# Nanobody mutations against a Spongiibacter TIGR02647 family protein

The target is a TIGR02647 family protein from Spongiibacter.

Target sequence: MRMSDSILQEIRVLSQFNPASGLEGIKVHHDADPALIAATERLFSKGIISRIDGGYLTDAGIELMRHLDSLTTVLGTHMESASLH

Starting nanobody, numbered sequentially like the target: QVQLQESGGGLVQAGGSLRLSCAASGRTDSIRAMGWFRQAPGKEREFVATILRFSGITYYTDSVKGRFTISRDNAKNTVYLQMNSLKPDDTAVYYCAAASDLRGGVDDPDEWEYWGQGTQVTVSS

This is the structural model for those sequences.
Amino acid sequence: MRMSDSILQEIRVLSQFNPASGLEGIKVHHDADPALIAATERLFSKGIISRIDGGYLTDAGIELMRHLDSLTTVLGTHMESASLH
Amino acid sequence: QVQLQESGGGLVQAGGSLRLSCAASGRTDSIRAMGWFRQAPGKEREFVATILRFSGITYYTDSVKGRFTISRDNAKNTVYLQMNSLKPDDTAVYYCAAASDLRGGVDDPDEWEYWGQGTQVTVSS
Repeated sequence: MRMSDSILQEIRVLSQFNPASGLEGIKVHHDADPALIAATERLFSKGIISRIDGGYLTDAGIELMRHLDSLTTVLGTHMESASLH
Repeated sequence: QVQLQESGGGLVQAGGSLRLSCAASGRTDSIRAMGWFRQAPGKEREFVATILRFSGITYYTDSVKGRFTISRDNAKNTVYLQMNSLKPDDTAVYYCAAASDLRGGVDDPDEWEYWGQGTQVTVSS
């Protein structure tokens, strides 16, 4: 599977949400990187976020975020052995 | 403050074409979407088409799909509505609209903050 730049920018937007709190929203400001703003619009059009500039995750967005969390948890796992004294 | 100026309306025979333009001026840096609505006499304002500023994603009401094309010239802050295969039922005042924030319903006039004065399109049989 190959990830396009557009998919990576959508993941960048999704990564701004706090996975531990559904009450925290996001806002991608109008002077942000145009590629990031475009990705935010694509997530809005897909029904993933509640507002054209971010807002909150929808029900579909929450489900999608669970998969992203699983992915980033595995990819972020420490490669170090257990702590040594 | 944003001002919207429509142009390009007029009288055309059924089957003909028109191209509407809407130029945005003022504080346009926060505008995320521009679009077109229309209102026939005695009817509510109805959604026609929208284009999102940065992605270029477009939305159309079903009755105009395949006949109308919305496009945007980012350098000029101008949107266009190319209307082909016009029908008498397309007769209306066409309004340009712009928004800095949308919540789900791109087809809901109450979501749109800025409006032009309207341009009359009349399609004769």

All structures and binding changes here are computed predictions, not measurements.

## Step 1

The predicted effect of L to H at position 52 in CDR2, judged against the starting design, is a large reduction in binding. Binder L52 packs against target E41 and I52, whereas the histidine variant has no reliable pose. A polar ring may suit this partly hydrophobic spot poorly.

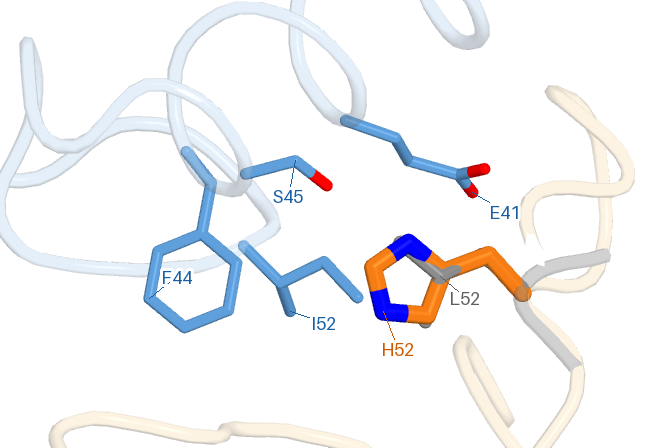
L to H at position 52 beside target E41, F44 and I52, with the old side chain gray, the new one orange and target residues blue. Throughout, dashed lines are the polar contacts of just the one model drawn; some don't hold up in repeat predictions, and the text doesn't count them.

## Step 2

R to V at position 32 in CDR1 and Y to I at position 59 in CDR2 produce much looser predicted binding than the incumbent, still the starting design. Binder R32 hydrogen-bonds to the backbone of target V28 and rests against H30 and I52; valine keeps only I52. Binder F54 also loses target P34, while position 59 grazes target S45 either way. Losing arginine's reach is a plausible cause, though the mutations are not separated.

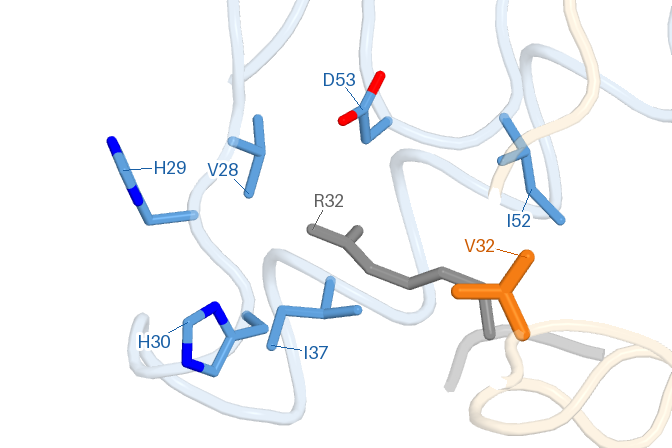
R to V at position 32, with target V28, H30 and I52.

## Step 3

L to Y at position 52 and F to L at position 54, both in CDR2: likely a poorer binder than the incumbent. The tyrosine adds target F44 to its contacts with E41 and I52. The leucine keeps target P34, I37, A38 and the backbone hydrogen bond to E41, but stops packing against E41. Either the tyrosine's hydroxyl or the lost ring at 54 could be responsible.

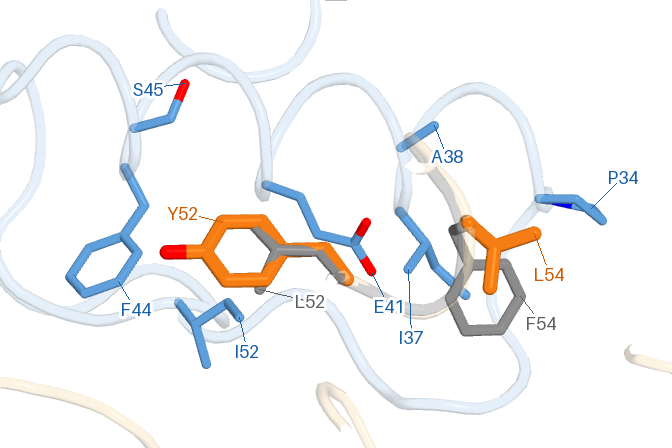
L to Y at position 52 and F to L at position 54, with target P34, I37, A38, E41, F44 and I52.

## Step 4

Substituting L to F at position 52 enhances predicted affinity. Binder F52 retains target E41 and I52 and also reaches F44. A larger nonpolar ring probably fills this space better than leucine, without the polar atoms of histidine or tyrosine. This design becomes the incumbent.

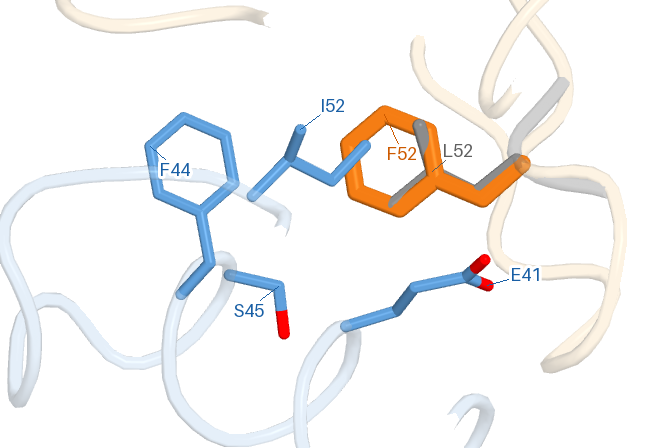
L to F at position 52, with target E41, F44 and I52.

## Step 5

The modelled effect of A to Y at position 33 in CDR1 and R to K at position 53 in CDR2 is a steep drop in binding. In the incumbent, A33 only brushes target I52, and R53 brushes target E41. The variant cannot be placed with confidence. Tyrosine may crowd a space that suits alanine, but these faint contacts do not establish that.

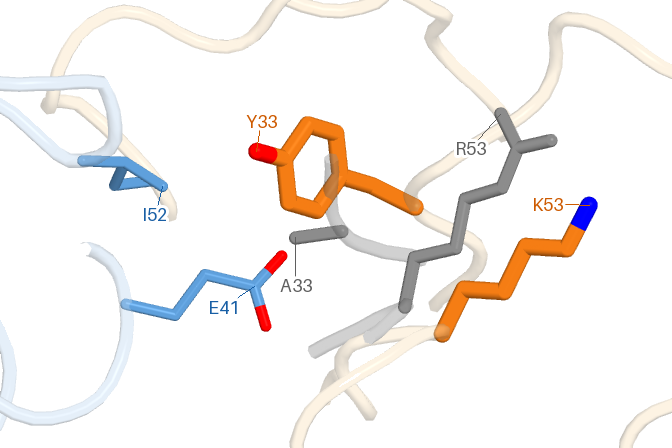
A to Y at position 33 and R to K at position 53, with target E41 and I52.

## Step 6

D to L at position 29 in CDR1 and R to L at position 103 in CDR3 give far looser predicted binding than the incumbent. Binder D29 lies at the fringe of target H30, and binder R103 packs against target R51 despite their shared charge. Removing that repulsion might seem helpful, yet no dependable pose emerges. The old contacts do not explain why.

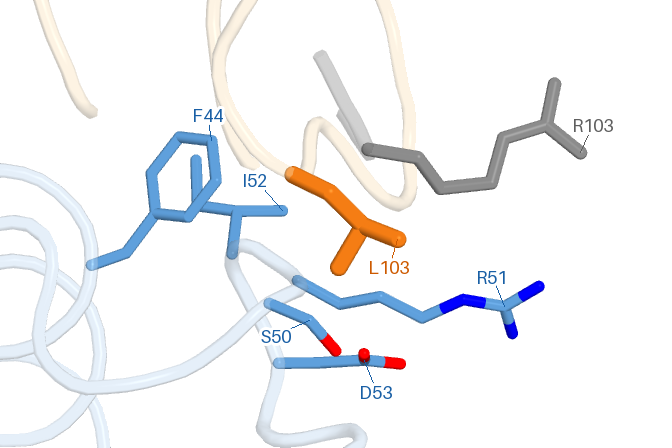
R to L at position 103, overlaid on the earlier design's pose, with target S50, R51 and I52.

## Step 7

Y to S at position 59 in CDR2 and D to W at position 101 in CDR3: a poorer binder is expected. Binder D101 forms a salt bridge with target R51 while sitting near the like-charged D53. Tryptophan simply packs against R51, and binder R103 no longer has its charge close to that residue. Serine at 59 loses the faint touch on target S45. Relieving repulsion may not repay the lost polar pairing.

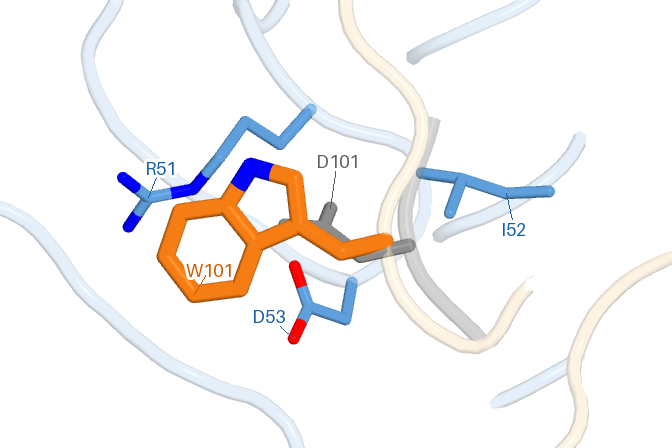
D to W at position 101, with target R51, I52 and D53.

## Step 8

Substituting F to L at position 54 in CDR2 and S to T at position 100 in CDR3 reduces predicted affinity. Leucine again gives up packing against target E41, and position 100 loses its light contact with target I52. Elsewhere, binder R32 gains a salt bridge with target D53 and binder D101 packs against target R51, to no net benefit. Both designs with L54 fall behind, suggesting a preference for a ring, though neither isolates it.

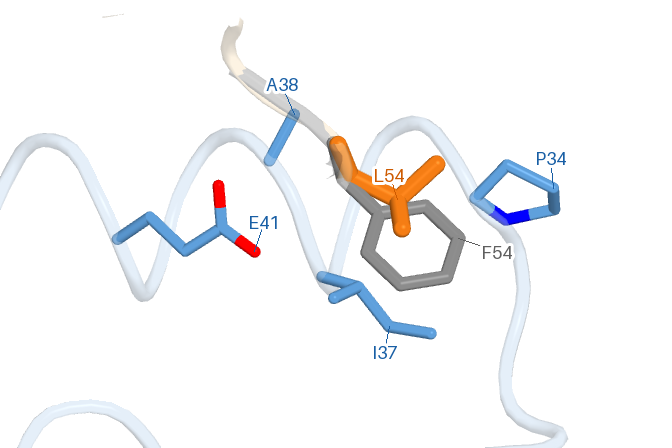
F to L at position 54, with target P34, I37, A38 and E41.

## Step 9

The computed effect of R to F at position 103 in CDR3, judged against the incumbent, is a reduction in binding. Phenylalanine removes the positive charge near target R51 and packs against both S50 and R51. These contacts look favorable and do not account for the result.

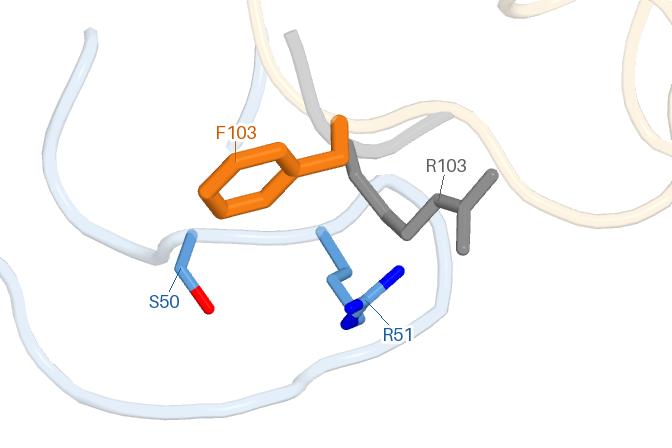
R to F at position 103, with target S50 and R51.

## Step 10

R to K at position 53 in CDR2 produces roughly equivalent predicted binding, and the incumbent stays. Both side chains are positive and only skim target E41. Since this mutation is tolerated alone, the loss in step 5 probably comes from Y33 or from the combination.

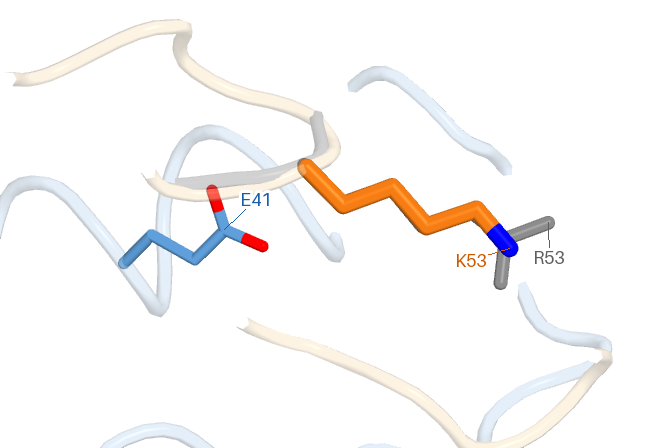
R to K at position 53, with target E41.

## Step 11

S to Y at position 55 in CDR2: likely a far poorer binder than the incumbent. Binder S55 nestles against target A38 and E41, hydrogen-bonding to E41 through both backbone and side chain. The tyrosine variant has no trustworthy pose. Its ring is probably too large for a position so close to the target helix.

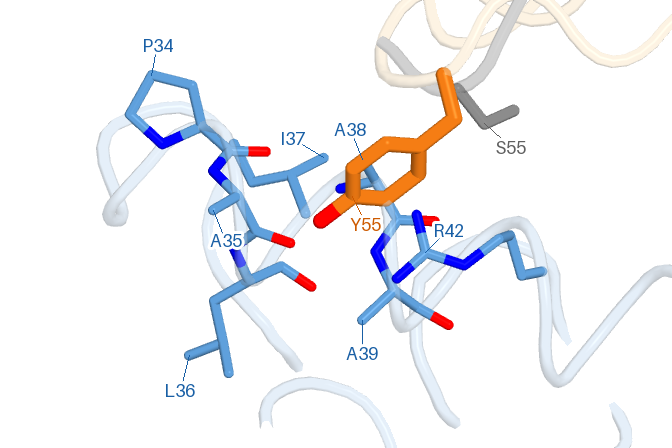
S to Y at position 55, overlaid on the earlier design's pose, with target I37, A38 and R42.

## Step 12

Substituting D to S at position 101 and R to F at position 103, both in CDR3, enhances predicted affinity. Serine trades the salt bridge for hydrogen bonds to target R51 and D53, removing the repulsion with D53. F103 packs against target S50 and R51. Beyond these sites, binder G104 forms a backbone hydrogen bond with target S50, binder E111 makes a salt bridge with target R51, and binder R32 reaches target I37.

F103 alone loses ground in step 9, so S101 makes the difference in that background, perhaps by letting the loop settle against the target. Serine alone is untested. Both mutations enter the incumbent.

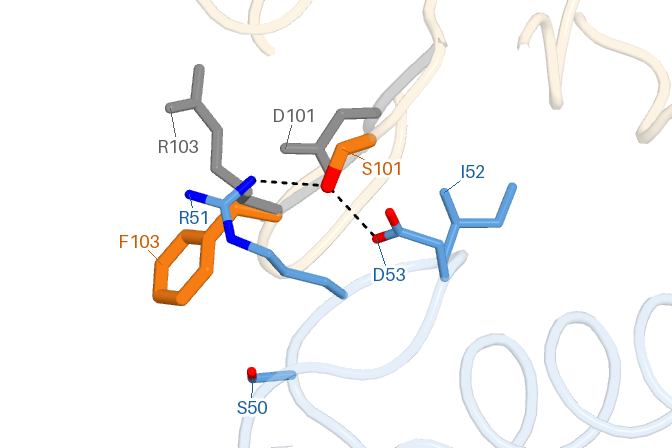
D to S at position 101 and R to F at position 103, with target S50, R51 and D53.

## Step 13

The predicted effect of L to I at position 102 and G to P at position 105, both in CDR3, is a large reduction in binding. Isoleucine preserves leucine's packing against target F44 and I52 and its backbone hydrogen bond with I52. Proline loses glycine's slight contact with F44. Target R51 also loses the backbone hydrogen bond from binder S101 and the salt bridge from binder E111. Proline's rigidity or isoleucine's branching may distort the loop.

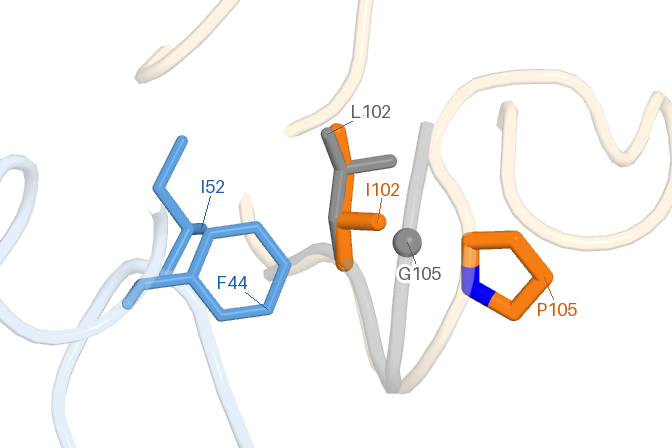
L to I at position 102 and G to P at position 105, with target F44 and I52.

## Step 14

S to K at position 55 in CDR2 and L to E at position 102 in CDR3 produce much looser modelled binding than the incumbent. No credible pose remains. Lysine replaces the compact serine that bonds to target E41, and glutamate puts a charge where leucine meets the hydrophobic target F44 and I52. Either could be enough to disrupt the interface.

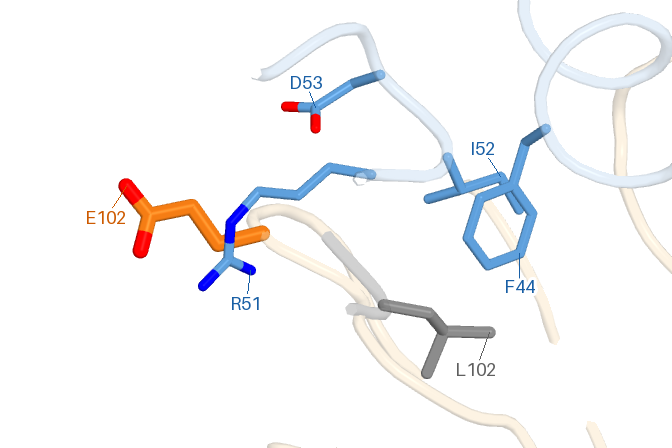
L to E at position 102, overlaid on the earlier design's pose, with target F44 and I52.

## Step 15

I to N at position 57 in CDR2: expected to bind far more weakly than the incumbent. Binder I57 packs against target R42 and S45, whereas asparagine only hydrogen-bonds to S45. Binder Y59 gains packing and a hydrogen bond with S45, but binder S101 loses its backbone bond to target R51. The new polar contacts apparently cannot replace nonpolar packing here.

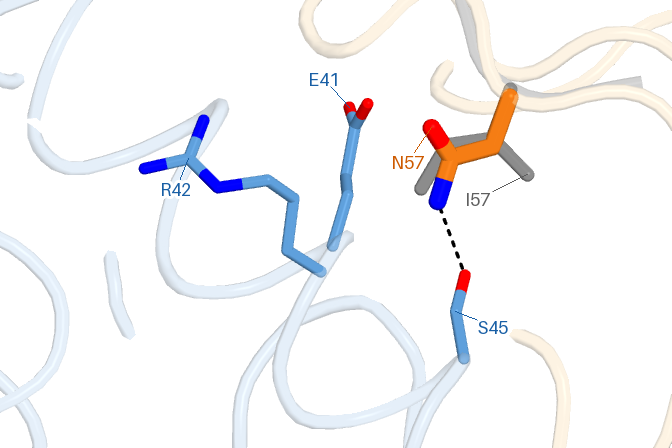
I to N at position 57, with target R42 and S45.

## Step 16

Substituting S to N at position 101 in CDR3 sharply reduces predicted affinity. Asparagine rests against target R51 but loses serine's hydrogen bonds to R51 and D53. Polarity alone seems insufficient: the short hydroxyl probably fits a geometry that the longer amide cannot.

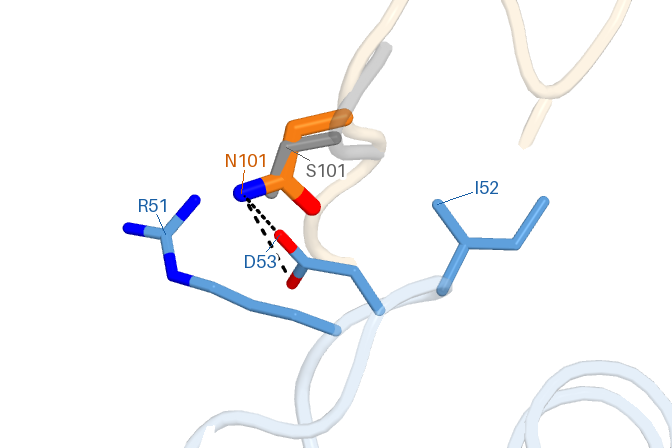
S to N at position 101, with target R51 and D53.

## Step 17

The predicted effect of D to E at position 29 in CDR1 and F to Y at position 54 in CDR2 is an improvement in binding. Position 29 packs against target H30 before and after, while binder S30 loses that contact. Y54 keeps target P34, I37, A38 and the backbone hydrogen bond to E41, and restores packing against E41, which F54 lacks in the incumbent. Fuller coverage of the helix may help, though neither mutation is tested alone. Both are carried forward.

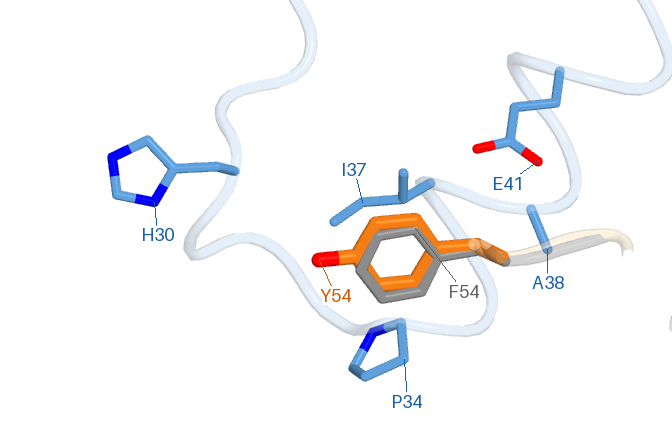
D to E at position 29 and F to Y at position 54, with target H30, P34, I37, A38 and E41.

## What the predictions favor

The design from step 17 is the best overall, with a confidently modelled interface and far better predicted binding than the start. It carries E29, F52, Y54, S101 and F103.

Final sequence: QVQLQESGGGLVQAGGSLRLSCAASGRTESIRAMGWFRQAPGKEREFVATIFRYSGITYYTDSVKGRFTISRDNAKNTVYLQMNSLKPDDTAVYYCAAASSLFGGVDDPDEWEYWGQGTQVTVSS

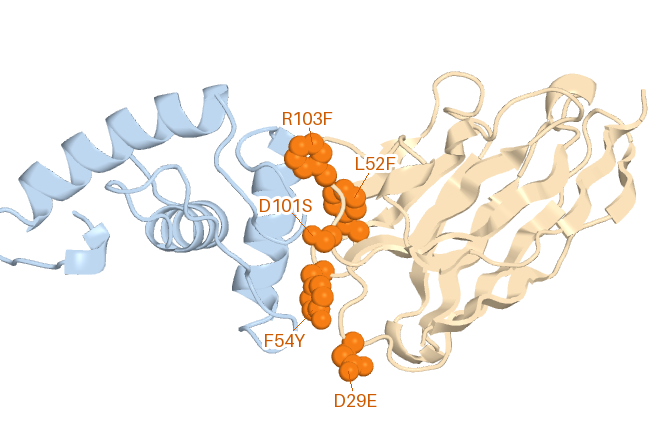
The final complex, with the target pale blue, the binder pale orange and side chains that differ from the start as orange spheres.

Along the target helix from P34 to S45, the predictions favor close packing by CDR2. That means phenylalanine at binder position 52 to reach target F44 and I52, an aromatic ring at 54, a small serine at 55 to bond with target E41, and nonpolar isoleucine at 57.

At the target loop from S50 to D53, they favor serine at binder position 101 together with phenylalanine at 103. Binder L102 supplies hydrophobic packing, the backbones of L102 and G104 pair with the target's, and binder E111 meets the charge of target R51. In CDR1, R32 reaches the backbone of target V28, and E29 rests against target H30.

The predictions argue against histidine at binder position 52, bulk at 55, asparagine at 57 or 101, and F103 while D101 remains. From paired mutations only, they also caution against shortening R32, enlarging A33, leucine at 54, a charge at 102 and proline at 105.